# Antibody substitutions against a Thermosynechococcus UPF0033 domain-containing protein

Target, the UPF0033 domain-containing protein from Thermosynechococcus: METLDLRGTPCPLNFVRTKLRLQQLPPQQPLEVWLDAGEPIEQVPDSLRMAGYEVLRIEPRQDYFALQVQRPA

Starting antibody Fv, numbered sequentially along each chain: VH: EVQLVESGGGVVQPGGSLRLSCAASGFLFSKHAMHWVRQAPGKGLEWVSVIQSAGGENYYADSVKGRFSISRDDSKNSLYLQMNSLRTEDTALYYCAKKNIRPVAGAKIVQLTIDVWGQGTTVTVSS VL: QSVLTQPPSASGTPGQRVTISCSGSSSNIGRDNLNWYQQLPGTAPKLLIYSNSNRPSGVPDRFSGSKSGTSASLAISGLQSEDEADYYCAAKGIRQPQVFGGGTKLTVL

Co-folded model of the target and the binder:
Amino acid sequence: METLDLRGTPCPLNFVRTKLRLQQLPPQQPLEVWLDAGEPIEQVPDSLRMAGYEVLRIEPRQDYFALQVQRPA
Amino acid sequence: EVQLVESGGGVVQPGGSLRLSCAASGFLFSKHAMHWVRQAPGKGLEWVSVIQSAGGENYYADSVKGRFSISRDDSKNSLYLQMNSLRTEDTALYYCAKKNIRPVAGAKIVQLTIDVWGQGTTVTVSS
Amino acid sequence: QSVLTQPPSASGTPGQRVTISCSGSSSNIGRDNLNWYQQLPGTAPKLLIYSNSNRPSGVPDRFSGSKSGTSASLAISGLQSEDEADYYCAAKGIRQPQVFGGGTKLTVL
């Protein structure tokens, strides 16, 4: 599974970069995205859903969150 | 104590406008996305809109898109909903709401869930 | 029509077990977590169950949730008169951060 580290990247740039990477992947190929707590993890998953992407899971890490997201079929 | 208090509801004629407010306290308002959810009399809940905490796009349900505008003033811990071109089907109790992060028992995951609600403010659109 | 379908009403007598169903599709319940809200008369909704079967602190263990495929169920055991309320299932939908079921009015007889 490919990883995209967006810790330290502010909204909405973290969302834009996630979309751009997802558009380079096949449908239903998961991308793991690392997001800071606070604004990034509270906004990016919902923004991706509104854009039509699938949010698979959110895993808390010690000081960040790992988001798994994919393009739909 | 996290609290959300809505105000600004009232009676208006079709085609009229109203601005709803939601005063927030007990959390760092500027760091959270905020939602509006409505409930028509005797009916169920309908999500209306969300505003992001920084730099993101606002989103609207199709039923209100182009007529409603969500905004916030972080210096006043306040959420707003400007409602224009009101229709009778917009008659409802309007809640502001906030998601919280919730851990999932037995799994190494979390979920964001609408968890905090105000008591609502009533909008009646009637001729 | 609601994307999440619930029976419009349910009833039981004190002490009984009642279940409330919620039916959806592969685009909501089938791939996402399902929540339940309780709305007592004249009050705001309250989170009752999240992530299919998790109870927030303060929710009695006589409330339980489950999910299978594109369906979910809320069970209330040891029914009490104060359980008389409206109950809503909720999930995320395609291009919607929240979709609610039509609600079930529970009457305690």
């Amino acid at each position: 599974m490919e990883t995209l580290d967006l810790r330290g990247t502010p909204c909405p740039l973290n969302f834009v970069r996630t979309k751009l990477r997802l558009q380079q992947l096949p449908p239903q190929q998961p991308l793991e995205v690392w997001l800071d707590a606070g604004e990034p993890i509270e906004q990016v998953p919902d923004s991706l859903r509104m854009a039509g992407y699938e949010v698979l899971r959110i895993e808390p890490r010690q000081d960040y969150f790992a988001l798994q997201v994919q393009r739909p079929a | 104590e996290v609290q959300l208090v809505e105000s600004g509801g009232g009676v208006v004629q079709p085609g009229g406008s109203l601005r709803l407010s939601c005063a927030a306290s007990g959390f760092l308002f500027s760091k959270h996305a905020m939602h509006w959810v409505r409930q028509a009399p005797g009916k169920g809940l309908e999500w209306v809109s969300v505003i992001q905490s920084a730099g993101g796009e606002n989103y609207y349900a199709d039923s209100v898109k182009g007529r409603f505008s969500i905004s916030r003033d972080d210096s006043k811990n306040s959420l707003y909903l400007q409602m224009n071109s009101l229709r009778t089907e917009d008659t409802a109790l309007y809640y502001c709401a906030k998601k919280n992060i919730r851990p999932v028992a037995g799994a190494k995951i979390v979920q964001l869930t609408i968890d905090v609600w105000g008591q609502g403010t009533t909008v009646t659109v009637s001729s | 029509q609601s994307v999440l379908t619930q029976p419009p009403s349910a009833s039981g007598t004190p002490g009984q077990r009642v279940t409330i169903s919620c039916s959806g599709s592969s685009s909501n319940i089938g791939r996402d977590n399902l929540n339940w809200y309780q709305q007592l008369p004249g009050t705001a909704p309250k989170l009752l169950i999240y992530s299919n079967s998790n109870r927030p602190s303060g929710v009695p263990d006589r409330f339980s949730g489950s999910k299978s495929g594109t369906s979910a169920s809320l069970a209330i055991s040891g029914l009490q008169s104060e359980d008389e309320a409206d109950y809503y299932c909720a999930a995320k939908g395609i291009r919607q951060p929240q979709v609610f079921g039509g609600g079930t009015k529970l009457t305690v007889l």

All structures here are computed, and each substitution's effect is inferred from the predicted interface rather than measured.

## VH Y59L + VH I101T

Q: VH Tyr59 packs against target Met50, while VH Ile101 grazes target Ile41, Glu42 and Phe65. Is the binder improved by Y59L + I101T?

A: It appears not; predicted binding worsens sharply. The design cannot be placed reliably on the target. Both substitutions remove nonpolar surface, but either could be responsible. The starting design remains the incumbent.

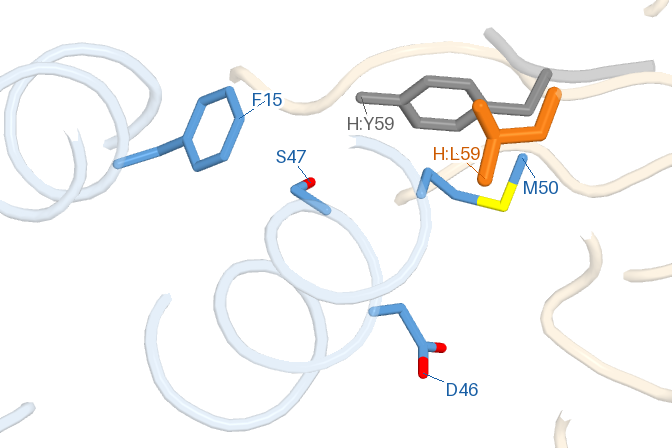
VH Y59L overlaid on the incumbent's pose near target Ser47 and Met50, with the old side chain gray, the new one orange and target residues blue. The close-ups each come from a single predicted structure, whose polar contacts are dashed; the text counts only contacts that most of the models share.

## VL R95E

Q: VL Arg95 hydrogen-bonds to the backbone of target Met50. Is R95E harmful or helpful to the complex?

A: Harmful, by prediction, so it is dropped. Glutamate only brushes Met50, and the salt bridge from VH Lys108 to target Glu59 also disappears. A carboxylate cannot donate a hydrogen bond as arginine does, which may explain the decline.

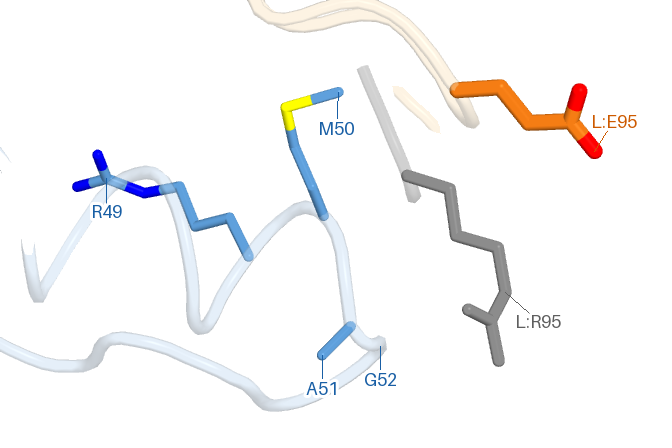
VL R95E beside target Arg49, Met50, Ala51 and Gly52.

## VH S53T + VH V110N

Q: VH Ser53 rests against target Glu39 and hydrogen-bonds to Gln43. VH Val110 pairs backbones with target Ile58 and packs against Ile58, Pro60 and Phe65. Is S53T + V110N expected to enhance or reduce affinity?

A: It is expected to reduce it greatly, and the incumbent stays. No dependable pose emerges. A polar amide probably suits that hydrophobic patch poorly, though threonine may contribute.

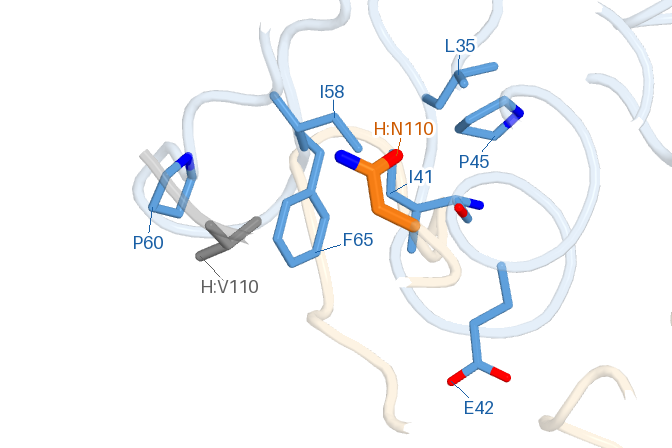
VH V110N overlaid on the incumbent's pose near target Ile58, Pro60 and Phe65.

## VH G55Y + VH I109F

Q: VH Gly55 just reaches target Pro12, and VH Ile109 lies against target Arg57 and Ile58. What is the binding verdict on G55Y + I109F?

A: Indifferent: no real change is predicted, and neither is kept. Tyr55 still only skims Pro12. Phe109 adds contact with target Glu59, while VL Arg95 loses its bond to target Met50. Extra aromatic bulk seems to buy little here.

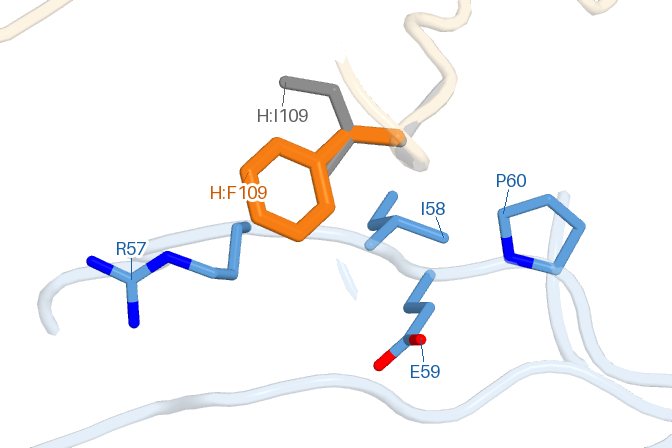
VH I109F beside target Arg57, Ile58 and Glu59.

## VH S53R + VH G55Y

Q: VH Ser53 contacts target Glu39 and Gln43, and VH Gly55 sits at the edge of target Pro12. Relative to the incumbent, is S53R + G55Y a tighter or a looser binder?

A: Neither; modelled affinity roughly matches the incumbent, which stays. Arg53 forms a salt bridge with Glu39, and Tyr55 packs against target Cys11, Pro12 and Phe15. These gains may be offset as Arg53 gives up serine's side-chain bond to Gln43, VH Gln52 stops packing there, and VH Lys99 approaches the like-charged target Arg49.

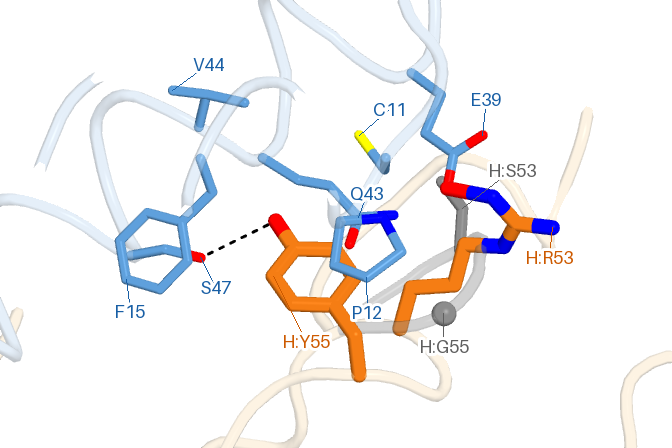
VH S53R + VH G55Y near target Cys11, Pro12, Phe15, Glu39 and Gln43.

## VH I109E

Q: VH Ile109 packs against target Arg57 and Ile58. Does I109E leave binding affinity intact?

A: No, predicted affinity rises greatly, and this design becomes the incumbent. Glu109 only lightly touches the target from Arg57 to Pro60, but the backbone of VH Lys108 gains a hydrogen bond to Arg57. Negative charge near that arginine plausibly helps the loop settle where isoleucine and phenylalanine do not, although such light contacts hardly explain so large a gain.

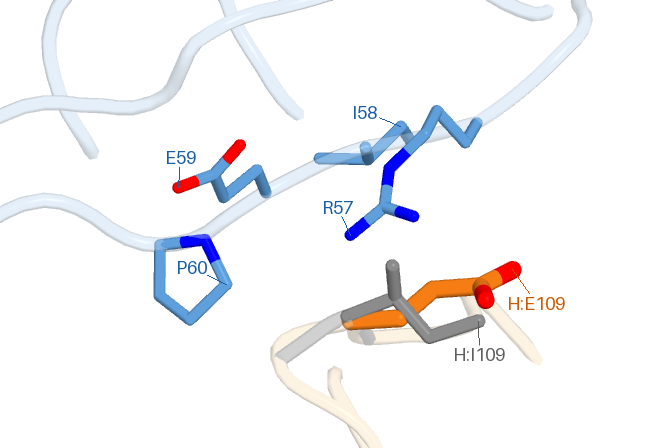
VH I109E beside target Arg57, Ile58, Glu59 and Pro60.

## VH K108N + VL K92D

Q: VH Lys108 bonds through its backbone to target Arg57 and leans on Glu59. VL Lys92 presses against target Arg49, positive against positive. Is the binder improved by K108N + K92D?

A: It appears so in the prediction, and both join the incumbent. Asp92 forms a salt bridge with Arg49, while Asn108 keeps the backbone bond and shifts onto target Pro60. Turning repulsion into attraction is an appealing explanation, but neither substitution is tested alone.

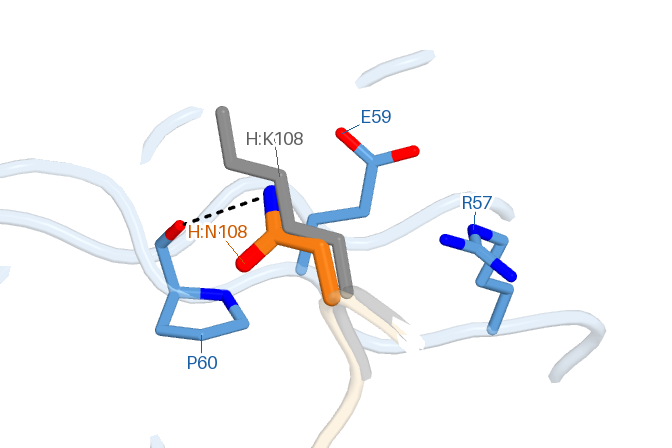
VH K108N beside target Arg57, Glu59 and Pro60.

## VH K31L + VH Y59F

Q: VH Lys31 lies against target Glu39, and VH Tyr59 now contacts both target Ser47 and Met50. Is K31L + Y59F harmful or helpful?

A: Very harmful, as computed, and both are discarded. Leu31 still touches Glu39, but Phe59 retains only Met50. VH Asn108 gains a hydrogen bond to target Glu59 without rescuing the design. Losing the positive charge beside Glu39, the hydroxyl near Ser47, or both could be the cost.

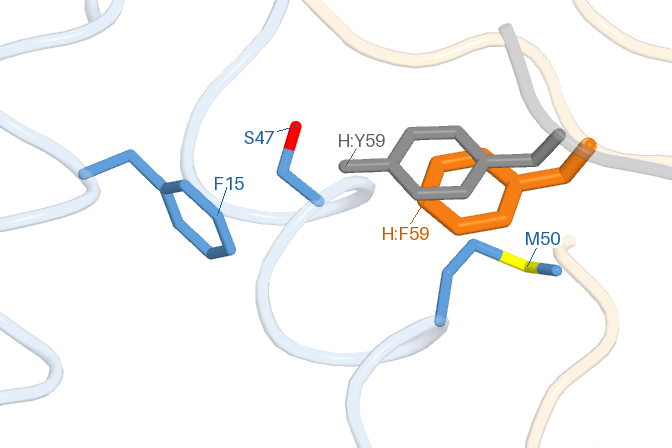
VH Y59F near target Phe15, Ser47 and Met50.

## VH S53A + VH N108H

Q: VH Ser53 hydrogen-bonds to target Glu39 and Gln43. VH Asn108 holds target Arg57 through its backbone and rests on Pro60. Is S53A + N108H expected to enhance or reduce affinity?

A: It is expected to reduce it, so the incumbent stands. His108 keeps its predecessor's contacts, reaches target Glu59 and bonds to the Pro60 backbone. Ala53 keeps its backbone bond to Gln43 but loses the side-chain bonds, making the missing hydroxyl a plausible cause.

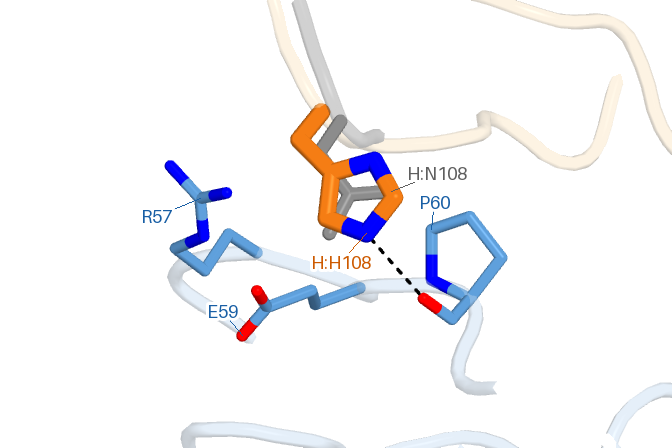
VH N108H beside target Arg57, Glu59 and Pro60.

## VH A33T + VH V110L

Q: VH Ala33 grazes target Gln43, while VH Val110 nestles among target Ile58, Pro60 and Phe65. What is the binding verdict on A33T + V110L?

A: Unfavorable: predicted binding is much weaker, and neither is kept. Thr33 only brushes target Glu42 and Gln43. Leu110 preserves the backbone pairing with Ile58 but no longer packs against it. The patch may need valine's compact shape as well as its hydrophobicity, though Thr33 could share the blame.

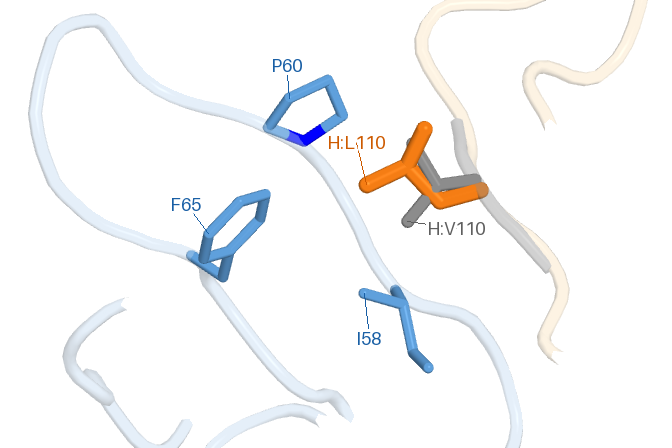
VH V110L beside target Ile58, Pro60 and Phe65.

## VH N108D + VH L112D

Q: VH Asn108 contacts target Arg57 and Pro60, and VH Leu112 packs against target Glu42 and Pro45. Relative to the incumbent, is N108D + L112D a tighter or a looser binder?

A: Far looser, by prediction, so the incumbent holds. No reliable pose is found. In the incumbent's arrangement, the new carboxylates would lie near target Glu59 and Glu42, so repulsion is a reasonable guess, as is lost leucine packing.

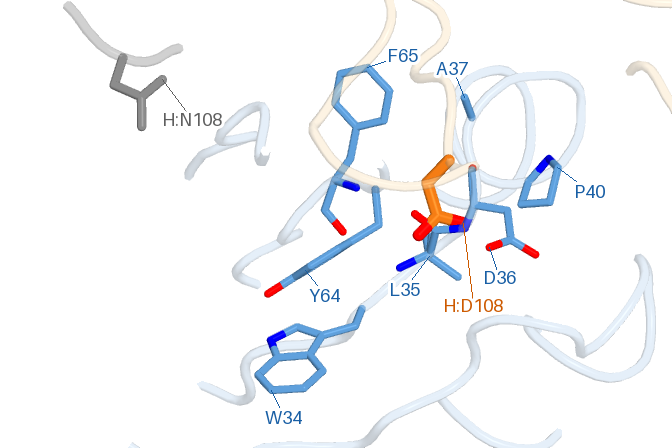
VH N108D overlaid on the incumbent's pose, with target Asp36, Tyr64 and Phe65 among the residues drawn.

## VH A33L + VH S53I

Q: VH Ala33 lightly touches target Gln43, and VH Ser53 hydrogen-bonds to both Gln43 and Glu39. Does A33L + S53I leave affinity intact?

A: No, predicted affinity drops, and the pair is set aside. Leu33 packs against Gln43, and Ile53 against target Cys11, Glu39 and Gln43, keeping the backbone bond. Added nonpolar contact apparently fails to replace serine's side-chain hydrogen bonds, though Leu33 may also be at fault.

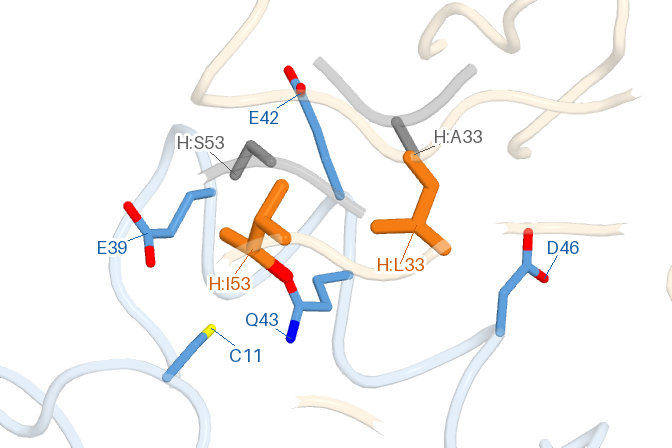
VH A33L + VH S53I near target Cys11, Glu39 and Gln43.

## VH N108I + VL R95S

Q: VH Asn108 engages target Arg57 and Pro60, while VL Arg95 now only skims the target from Arg49 to Gly52. Is the binder improved by N108I + R95S?

A: It appears not; modelled binding worsens greatly, and the incumbent stays. Ile108 lies against target Glu59, losing Pro60 and the backbone bond to Arg57. Ser95 grazes Arg49 and Met50. Branched isoleucine may distort the loop, but the loss of arginine cannot be ruled out as a cause.

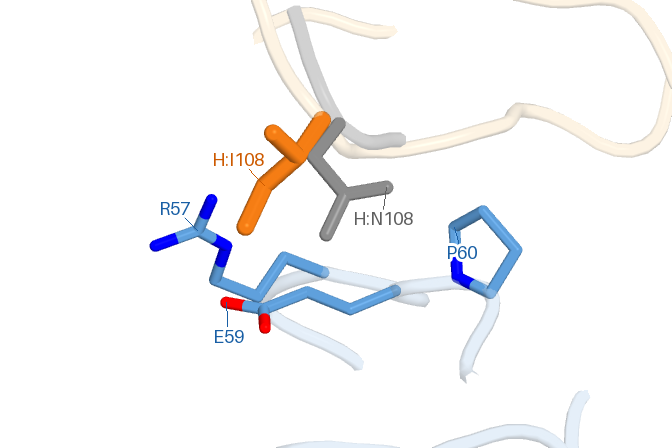
VH N108I beside target Arg57, Glu59 and Pro60.

## VH N108E + VL R31G

Q: VH Asn108 sits against target Arg57 and Pro60, and VL Arg31 forms a salt bridge with target Glu54. Is N108E + R31G harmful or helpful?

A: Severely harmful in the prediction, and neither is carried forward. The design has no trustworthy pose. As with Asp108, an acid near target Glu59 may be unwelcome, and glycine also removes the arginine that pairs with Glu54.

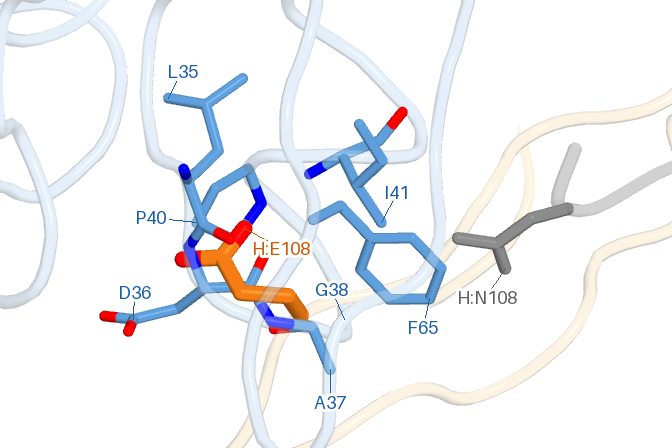
VH N108E overlaid on the incumbent's pose, with target Asp36, Ile41 and Phe65 among the residues drawn.

## VH Q52Y + VH G55S

Q: VH Gln52 packs against target Gln43 and hydrogen-bonds to its backbone and to Ser47. VH Gly55 has no persistent target contact. Is Q52Y + G55S expected to enhance or reduce affinity?

A: It is expected to enhance it, and this design becomes the incumbent. Tyr52 spreads across target Glu39, Glu42, Gln43 and Asp46, hydrogen-bonding to Asp46. VH Ala33 and Leu112 gain packing, and VL Asp32 forms a salt bridge with target Arg49, although VH Ser53 releases Gln43 and VH Lys31 leaves Glu39. Ser55 makes no lasting contact, so the ring's broad fit on the helix is the likelier reason, though it is not isolated.

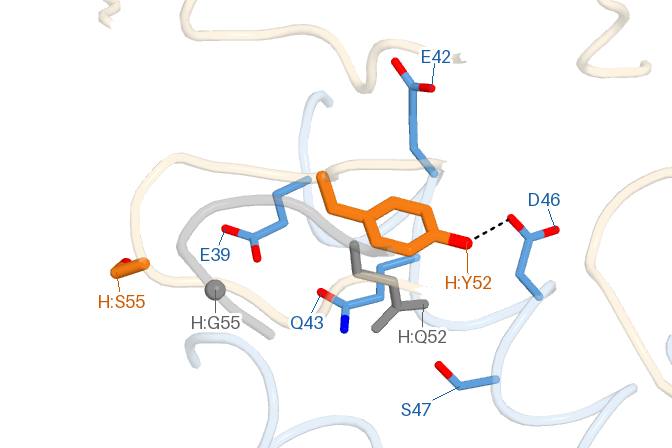
VH Q52Y + VH G55S near target Glu39, Glu42, Gln43 and Asp46.

## VL R31G + VL D32Y

Q: VL Arg31 and Asp32 form salt bridges with target Glu54 and Arg49, respectively. What is the binding verdict on R31G + D32Y?

A: Indifferent: predicted binding hardly changes, and the incumbent stays. Gly31 has no persistent contact, and Tyr32 just brushes target Val55. Both bridges seem dispensable here, perhaps because water competes for them. This casts more suspicion on VH Glu108 in the earlier design containing R31G, although the background differs.

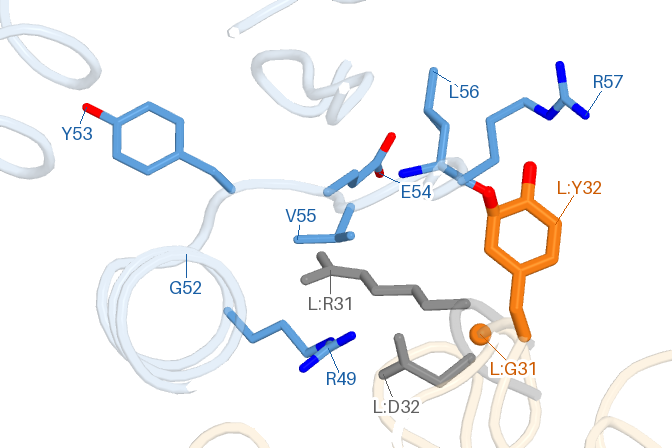
VL R31G + VL D32Y near target Arg49, Glu54 and Val55.

## What this target wants from a binder

The best design carries VH Q52Y + G55S + K108N + I109E and VL K92D, and is predicted to bind far better than the start: VH: EVQLVESGGGVVQPGGSLRLSCAASGFLFSKHAMHWVRQAPGKGLEWVSVIYSASGENYYADSVKGRFSISRDDSKNSLYLQMNSLRTEDTALYYCAKKNIRPVAGANEVQLTIDVWGQGTTVTVSS VL: QSVLTQPPSASGTPGQRVTISCSGSSSNIGRDNLNWYQQLPGTAPKLLIYSNSNRPSGVPDRFSGSKSGTSASLAISGLQSEDEADYYCAADGIRQPQVFGGGTKLTVL

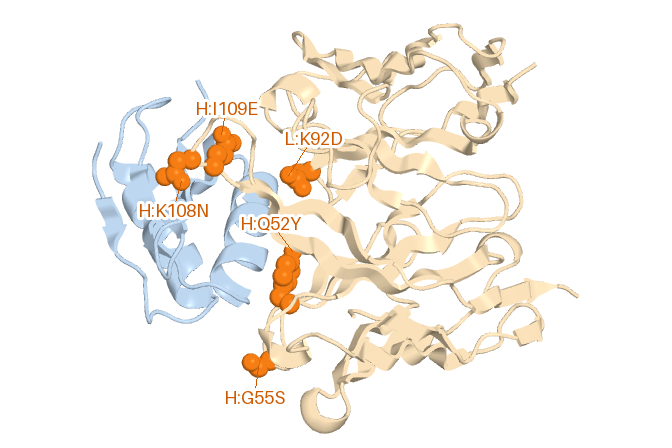
The whole final complex, with the target pale blue, the binder pale orange and side chains that differ from the start as orange spheres.

Along the target's strand, the predictions favor an acid at VH 109, which in the final design forms a salt bridge with target Arg57. This is the only gain traced to a single substitution. Beside it, they favor asparagine at VH 108, bonding through its backbone to Arg57, and valine at VH 110, pairing with target Ile58 and fitting against Pro60 and Phe65.

Along the target's helix, they favor tyrosine at VH 52 reaching Asp46, serine at VH 53 bonding to Glu39, and tyrosine at VH 59 spanning Ser47 and Met50. VH Leu112 covers target Ile41 and Glu42, while VH Lys99 and VL Asp92 complement target Asp46 and Arg49.

The predictions disfavor an acid at VL 95. With less certainty, since the substitutions come in pairs, they also disfavor acids at VH 108 or 112, isoleucine at VH 108, nonpolar residues at VH 53, and replacing VH Tyr59 or Val110. Extra contacts or salt bridges alone do not guarantee stronger predicted binding.